The binder, an antibody Fv, covers a largely helical surface of a RelE/ParE family toxin from a type II toxin-antitoxin system of Flavobacteriaceae. Two helical stretches and a short piece of strand present aromatic and aliphatic side chains mixed with charged ones. The light chain lies mainly over the strand and the first helical stretch, and the heavy chain mainly over the second.

Target sequence: MSNDRYSIFWTSIAKQSYVNELDFIKYKWNLKEVEKFMHMVEHQLSLLSNNVLQGRLSVKTGIYKLMISKQTSLFYVYRKDKKQIDLLLFWNNSKNPKALKNLLSKFKS

Starting binder: VH: QVQLVQSGAEVKKPGASVKVSCKAFGYTFTDPQIHWVRQAPGQGLEWVGWINPKSGNTNYAQKFQGRVTMTRDTSISTAYMELSRLRSDDTAVYYCARSFPLDDGMNIWGQGTMVTVSS VL: DIQMTQSPSSVSASVGDRVTIACRASESTNSFLNWYQQRPGKAPQLLIYAYKILHSGVPSRFSGSGSGTDFTLTINSLQPEDFATYYCQQSNGGTVTFGGGTKLEIK

Computed backbone of the complex, before any changes:
């Protein structure tokens, strides 16, 4: 049995942006929708970790994008030497694309 | 109405076992993890472990490895915690609690079950 | 396992005061910090999750902040119902740890 499972690492920006998305959902809707979103993220990360799911790769940056929901996208990279996925950013899709580009430039190596 | 309802208080002698039940109402039992947390009189909160009701997978605090067993019956939306080889310092209120999926924030708590272990 | 250190272990304050309770984790984790309130004789109740988000029904005089390993709970303008014990909590690798608690008493 090959274990191709990747571990998940949350960068500080990923943690902060995830919490910002929870806060936005609570403000716009309610706590029930927050719990639903948390479950959705857990499920998607499990699929990602097990190589069942993969986001869209930007060849230019090496950053993957996964649509979590209509409102939220996840940006991440593989650290293949560590067998690890680094979560970079949970992004609210209604926000300014220029701000997204600026934030993602911080993760280029 | 989302709630967790626990079985009644227990008095046990040292060396016995106790099994506490935790019945869930008002939500899909199989999604969130169920935690067990205890509190000795006048003391803080101590995590015992969790069970995932969907898979049956468990994770126990090291202190309780070998003495605790957590199970569930999804047909009646009930989780169980059994603690064996009881000693007097196991005297505590035992709580079950439901957590968020990715955040072990325990958003719903049972009322607690007092377990008294005395000779 | 991570260790969660709360300070102070107890604090005496008056209605209307502002109180700050600190929680320090021994290391940063993939999990998020949570705060609980426990009134005497009652089960704990979730107060703040994801270190800063107020749980349903929690008054706005409560706030959470912090990052990394250092977190605080702030209560502005204490009310009589706020005299309780407060716990922080985090997890690491599927194991859960509570802080030792902070008992908030009326002066």
């Amino acid at each position: 049995m090959s274990n191709d499972r990747y571990s998940i690492f949350w960068t500080s920006i990923a943690k902060q942006s995830y919490v910002n998305e929870l806060d936005f959902i609570k403000y716009k809707w309610n706590l029930k929708e927050v719990e639903k979103f948390m479950h959705m993220v857990e499920h998607q990360l499990s699929l990602l970790s097990n190589n069942v799911l993969q986001g869209r790769l930007s060849v230019k940056t090496g950053i993957y994008k996964l649509m979590i929901s209509k409102q939220t996208s996840l940006f991440y990279v593989y650290r293949k030497d560590k067998k690890q996925i680094d979560l970079l950013l949970f992004w609210n899709n209604s926000k300014n694309p220029k701000a997204l580009k600026n934030l993602l430039s911080k993760f280029k190596s | 109405q989302v709630q967790l309802v626990q079985s009644g208080a227990e008095v046990k002698k040292p060396g016995a076992s106790v099994k506490v039940s935790c019945k869930a109402f008002g939500y899909t039992f199989t999604d969130p993890q169920i935690h067990w947390v205890r509190q000795a009189p006048g003391q803080g909160l101590e995590w015992v472990g969790w069970i995932n009701p969907k898979s049956g997978n468990t994770n126990y605090a090291q202190k309780f490895q070998g003495r605790v067993t957590m199970t569930r019956d999804t047909s009646i939306s009930t989780a169980y915690m059994e603690l064996s080889r009881l000693r007097s310092d196991d005297t505590a209120v035992y709580y079950c609690a439901r957590s968020f999926p990715l955040d072990d924030g325990m958003n719903i708590w049972g009322q607690g079950t007092m377990v008294t272990v005395s000779s | 396992d991570i260790q969660m250190t709360q300070s102070p272990s107890s604090v005496s304050a008056s209605v209307g005061d502002r109180v700050t309770i600190a929680c320090r984790a021994s290391e940063s984790t993939n999990s998020f910090l949570n705060w609980y309130q426990q009134r005497p004789g009652k089960a704990p109740q979730l107060l703040i999750y994801a270190y800063k988000i107020l749980h349903s029904g929690v008054p706005s005089r409560f706030s959470g902040s912090g990052s990394g390993t250092d977190f605080t709970l702030t209560i502005n303008s204490l009310q009589p119902e706020d005299f309780a014990t407060y716990y922080c909590q985090q997890s690491n690798g599927g194991t859960v740890t509570f802080g030792g608690g902070t008992k908030l008493e009326i002066k």

Numbering is sequential along each chain and follows no antibody scheme. Binder residues are marked heavy-chain or light-chain. Nothing here is measured in a laboratory: the structures are predicted, and each effect reflects how a model rates the interface. Each mutant is made from and compared with the best design so far, called the template.

The first mutant combines heavy-chain R98E with light-chain S31L and S56N. In the starting design, the arginine forms a salt bridge with target E35, light-chain S31 has a backbone hydrogen bond with target K15, and light-chain S56 grazes target L31. The mutant scores below the template, and the model cannot place it reliably. A glutamate facing target E35 would plausibly be repelled, although the three substitutions cannot be separated.

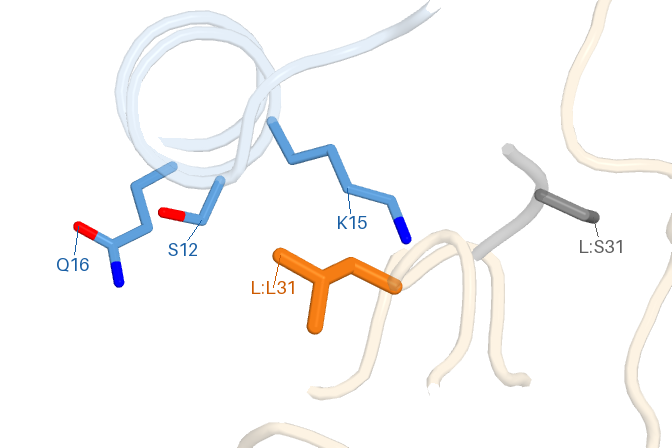
Light-chain S31L is overlaid on the template's pose near target S12, K15 and Q16, with the old side chain gray, the new one orange and target residues blue. In every panel, a dashed line is a polar contact in that particular model; some don't hold up in repeat predictions, and the text doesn't count them.

Heavy-chain P32Y replaces a CDR-H1 proline that makes no consistent contact with the target. The substitution is predicted to boost binding greatly and is carried forward. The tyrosine hydrogen-bonds to target E35 and rests against target H39. The gain may come from these contacts, from freeing the loop of proline's backbone constraint, or from both.

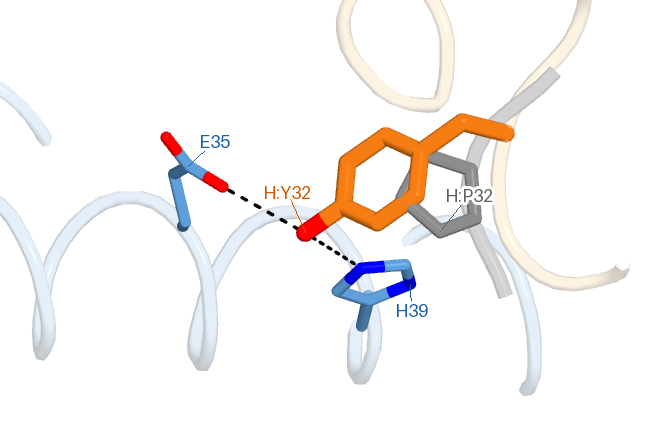
Heavy-chain P32Y is shown with target E35 and H39.

Heavy-chain F100L is next combined with light-chain Y49W and H55D. The phenylalanine lies against target E35 and M38, the framework tyrosine covers target V34 and M38, and the histidine just reaches target L31. This mutant is predicted to bind worse and is set aside. The tryptophan extends its contacts to target L22 and L31, the leucine keeps only target E35, and the aspartate stays marginal. The larger ring may crowd the region around target M38, though no single substitution can be blamed.

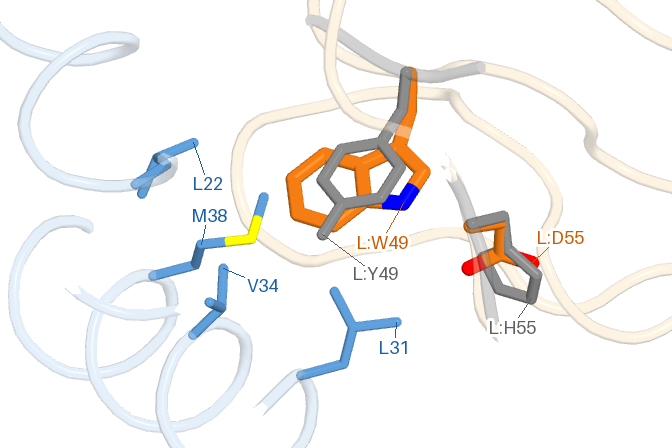
Light-chain Y49W and H55D are shown with target L22, L31, V34 and M38.

Another mutant pairs heavy-chain F100L, again at the contact with target E35 and M38, with heavy-chain D103N, at a CDR-H3 position without a stable target partner. It scores above the template and replaces it. Here the leucine keeps both contacts and the asparagine brushes target M38, while the backbone hydrogen bond between light-chain L54 and target K26 is lost. Leucine appears sufficient at this site, and removing a negative charge near a helix bearing target E35 and E42 may help, but neither substitution is tested alone.

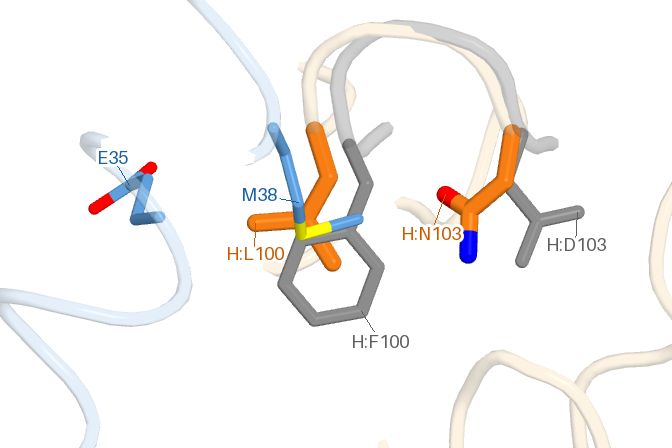
Heavy-chain F100L and D103N are shown with target E35 and M38.

Heavy-chain Y32F and N107E are introduced together with light-chain Y49K. Heavy-chain Y32 contacts target E35 and H39 and hydrogen-bonds to the latter, the asparagine skims target E35, and light-chain Y49 covers target V34 and M38. By the model, this mutant is much less likely to bind. The lysine forms a salt bridge with target E35, while heavy-chain R98 loses its own and the CDR-H3 contacts shift toward target H39 and E42. The phenylalanine keeps only nonpolar contact with target H39, and the glutamate finds no partner. Competition for target E35 may displace the loop, offsetting the new charge pair.

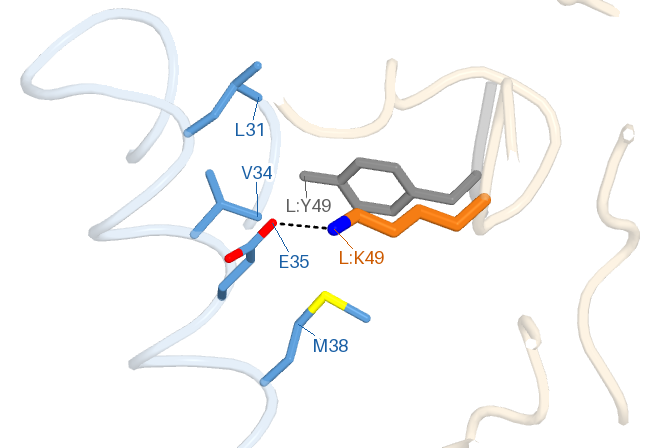
Light-chain Y49K is shown with target L31, V34, E35 and M38.

Light-chain K52R alters a CDR-L2 lysine that leans on target V19 and forms a salt bridge with target D23. The mutant is predicted to bind better and becomes the template. Arginine preserves both interactions and adds a hydrogen bond to target N20. Its broad guanidinium group probably serves two neighboring polar side chains more easily than the single amine of lysine.

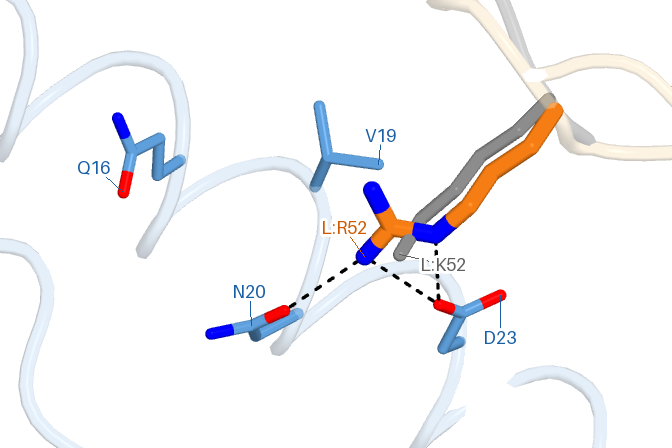
Light-chain K52R is shown with target Q16, V19, N20 and D23.

Light-chain S28A, N30R and Y49T are then made together. The serine lightly touches target K15, the asparagine hydrogen-bonds to the backbone of target I8 and W10 and lies against the latter, and the tyrosine covers target V34 and M38. The combination scores far below the template. The arginine rests on target F9 without the strand hydrogen bonds, the threonine hardly reaches target M38, and the alanine makes no lasting contact. Weakening two separate anchors at once is the likely cause.

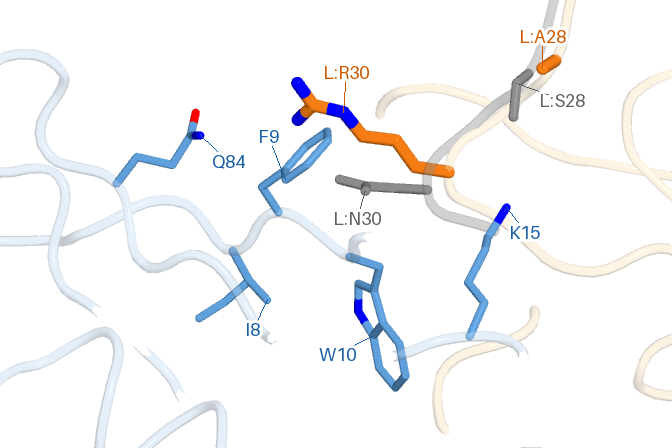
Light-chain N30R and S28A are shown with target I8, F9, W10, K15 and Q84.

Heavy-chain L100R and P101N accompany light-chain L54Q. The heavy-chain leucine contacts target E35 and M38, the proline sits against target M38, H39 and E42, and the light-chain leucine grazes target K26 and L31. Together the substitutions are predicted to diminish binding sharply. The asparagine hydrogen-bonds to target E42, but neither new heavy-chain residue covers target M38, and the glutamine remains peripheral. Heavy-chain Y32 also loses target H39, and heavy-chain L102 loses target W10. This part of CDR-H3 seems to need compact nonpolar side chains to seat against the helix.

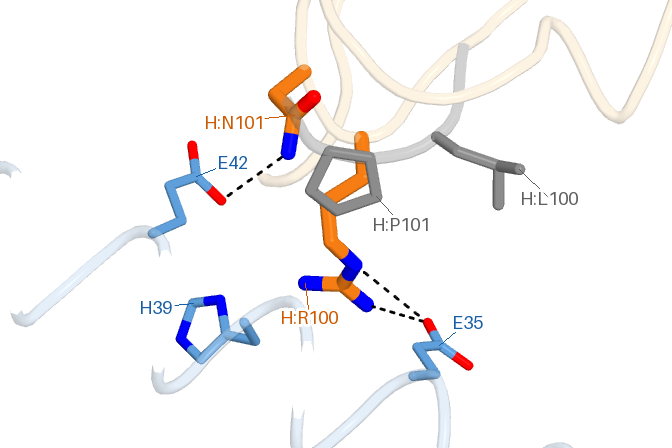
Heavy-chain P101N and L100R are shown with target E35, H39 and E42, with the template overlaid on the mutant's pose.

Light-chain N30P changes only the asparagine that bonds to the backbone of target I8 and W10. The model rates this mutant less likely to bind. Proline contacts target K15 instead, light-chain S31 loses its backbone hydrogen bond to that lysine, and light-chain I53 loses contact with target D23. Proline has no hydrogen-bond donor, so an inability to pair with the strand probably contributes, perhaps along with a change in loop shape.

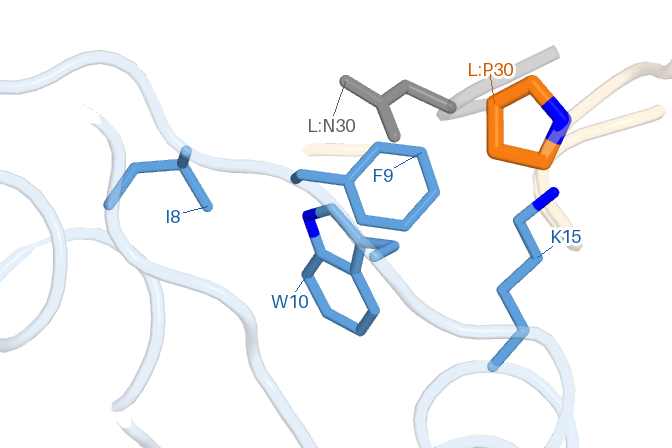
Light-chain N30P is shown with target I8, F9, W10 and K15.

Light-chain T29Y replaces the adjacent threonine, which has a backbone hydrogen bond with target K15. The mutant is predicted to bind worse, and the template stands. The same hydrogen bond persists with tyrosine, so the contacts do not explain the decline.

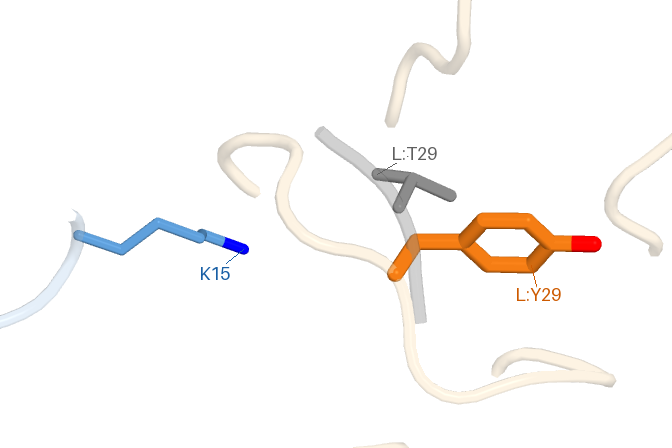
Light-chain T29Y is shown with target K15.

Heavy-chain Y32N exchanges the tyrosine that lies against and hydrogen-bonds to target H39. This mutant scores about level with the template, which is retained. Asparagine makes only a glancing contact with target H39. The earlier gain at this position may therefore owe more to removing proline than to the tyrosine's own contacts.

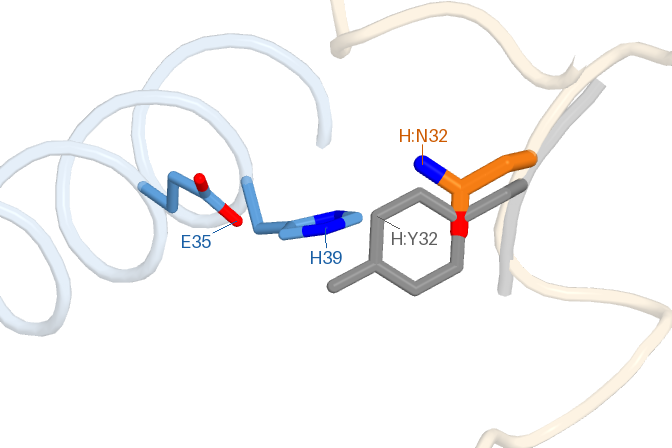
Heavy-chain Y32N is shown with target E35 and H39.

Heavy-chain L100Q is combined with light-chain R52Y and S56N. The leucine contacts target E35 and M38, the arginine engages target V19, N20 and D23, and the serine brushes target L31. Predicted binding is much worse, and no dependable pose emerges. Tyrosine cannot form the salt bridge with target D23, and glutamine makes a nonpolar contact site polar, but both explanations rest on chemistry alone.

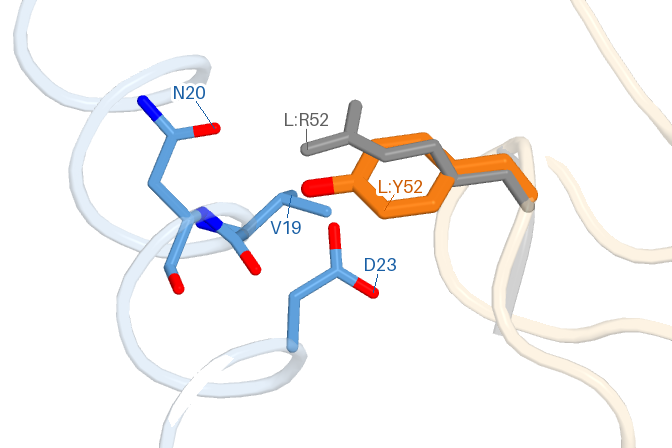
Light-chain R52Y is overlaid on the template's pose near target V19, N20 and D23.

Heavy-chain Y32T and N103W are tested with light-chain T29E. The tyrosine bonds to target H39, the asparagine skims target M38, and the light-chain threonine has its backbone hydrogen bond with target K15. The mutant scores below the template. The tryptophan reaches target W10 and Y18, while light-chain F32 loses target W10. The new threonine scarcely meets target H39, and the glutamate keeps the backbone bond. The bulky tryptophan may compete with an existing aromatic contact, although the other substitutions could also contribute.

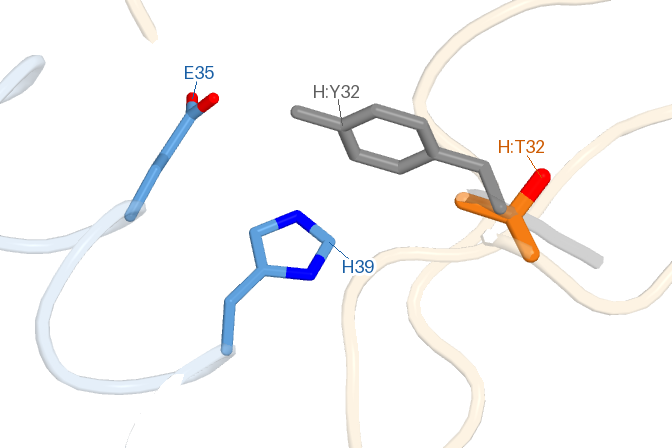
Heavy-chain Y32T is shown with target E35 and H39.

Light-chain L54I swaps a leucine at the fringe of target K26 and L31 for its isomer. Predicted binding is essentially unchanged, and the substitution is not kept. Isoleucine makes the same faint contacts, suggesting that side-chain branching matters little here.

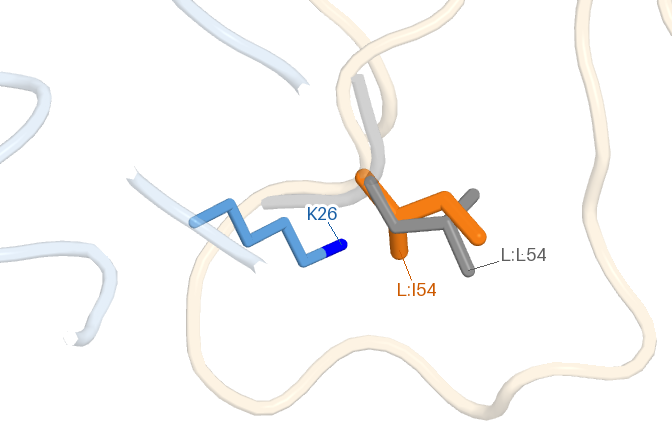
Light-chain L54I is shown with target K26.

Heavy-chain D104H is joined by light-chain T29S and H55D. The aspartate has no regular target contact, the threonine has the backbone hydrogen bond with target K15, and the histidine grazes target L31. The set is predicted to boost binding, and all three substitutions enter the template. Heavy-chain H104 hydrogen-bonds to target Y18 and lies against both target Y18 and M38, while heavy-chain L102 gives up target W10. Contacts at the two light-chain positions are unchanged. A histidine spanning both helical stretches is a plausible source of the gain, but no mutant isolates it.

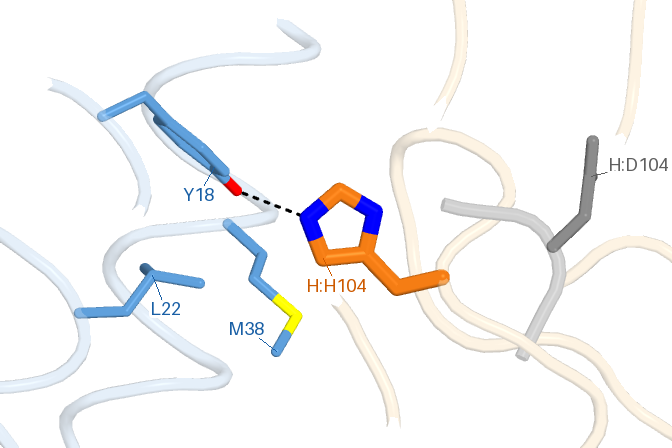
Heavy-chain D104H is shown with target Y18, L22 and M38.

Heavy-chain Y32H replaces a tyrosine that, in this template, contacts and hydrogen-bonds to both target E35 and H39. By the model, the mutant is about as likely to bind, and tyrosine stays. Histidine touches both residues only lightly, again suggesting that the tyrosine's specific contacts are dispensable.

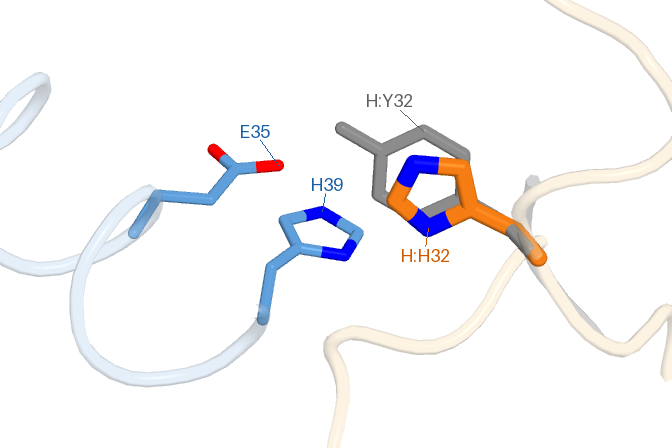
Heavy-chain Y32H is shown with target E35 and H39.

Light-chain F32V shrinks a CDR-L1 side chain that sits among target W10, K15, Y18 and V19. The mutant scores far below the template. Valine makes no sustained target contact, and heavy-chain H104 loses its hold on target Y18 and M38, although light-chain S28 gains a backbone hydrogen bond with target K15. The phenyl ring probably both fills this patch and supports the neighboring CDR-H3 contacts.

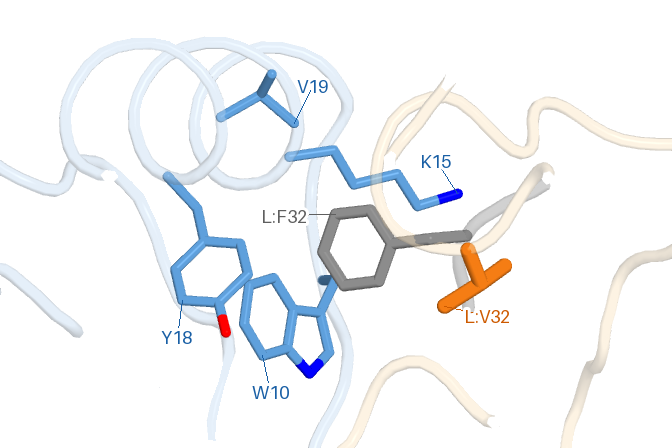
Light-chain F32V is shown with target W10, K15, Y18 and V19.

The best design of the series carries heavy-chain P32Y, F100L, D103N and D104H with light-chain T29S, K52R and H55D. It is predicted to bind far better than the starting design, and its interface is modelled with confidence.

Final binder: VH: QVQLVQSGAEVKKPGASVKVSCKAFGYTFTDYQIHWVRQAPGQGLEWVGWINPKSGNTNYAQKFQGRVTMTRDTSISTAYMELSRLRSDDTAVYYCARSLPLNHGMNIWGQGTMVTVSS VL: DIQMTQSPSSVSASVGDRVTIACRASESSNSFLNWYQQRPGKAPQLLIYAYRILDSGVPSRFSGSGSGTDFTLTINSLQPEDFATYYCQQSNGGTVTFGGGTKLEIK

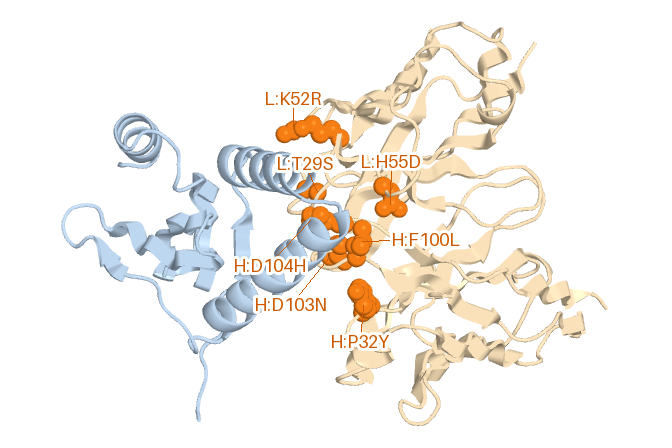
The final complex is shown with the target pale blue, the binder pale orange and the side chains that differ from the start as orange spheres.

On the light-chain side, the predictions favor an aromatic ring at light-chain 32 against target W10, Y18 and V19, asparagine at light-chain 30 to bond with the strand backbone, and arginine at light-chain 52 to engage target N20 and D23. Single substitutions support each of these. Combined mutants suggest, less directly, that target M38 is best surrounded by light-chain Y49, compact nonpolar residues at heavy-chain 100 and 101, and a histidine at heavy-chain 104 that also reaches target Y18. Heavy-chain 32 accepts tyrosine, asparagine or histidine, and the best-ranked designs keep a small polar residue at light-chain 29.

The predictions disfavor proline at heavy-chain 32 or light-chain 30, valine in place of the ring at light-chain 32, and tyrosine at light-chain 29. With less certainty, they also argue against acidic residues facing target E35, polar or charged replacements at heavy-chain 100 and 101, and tryptophans that add contacts while established ones are lost.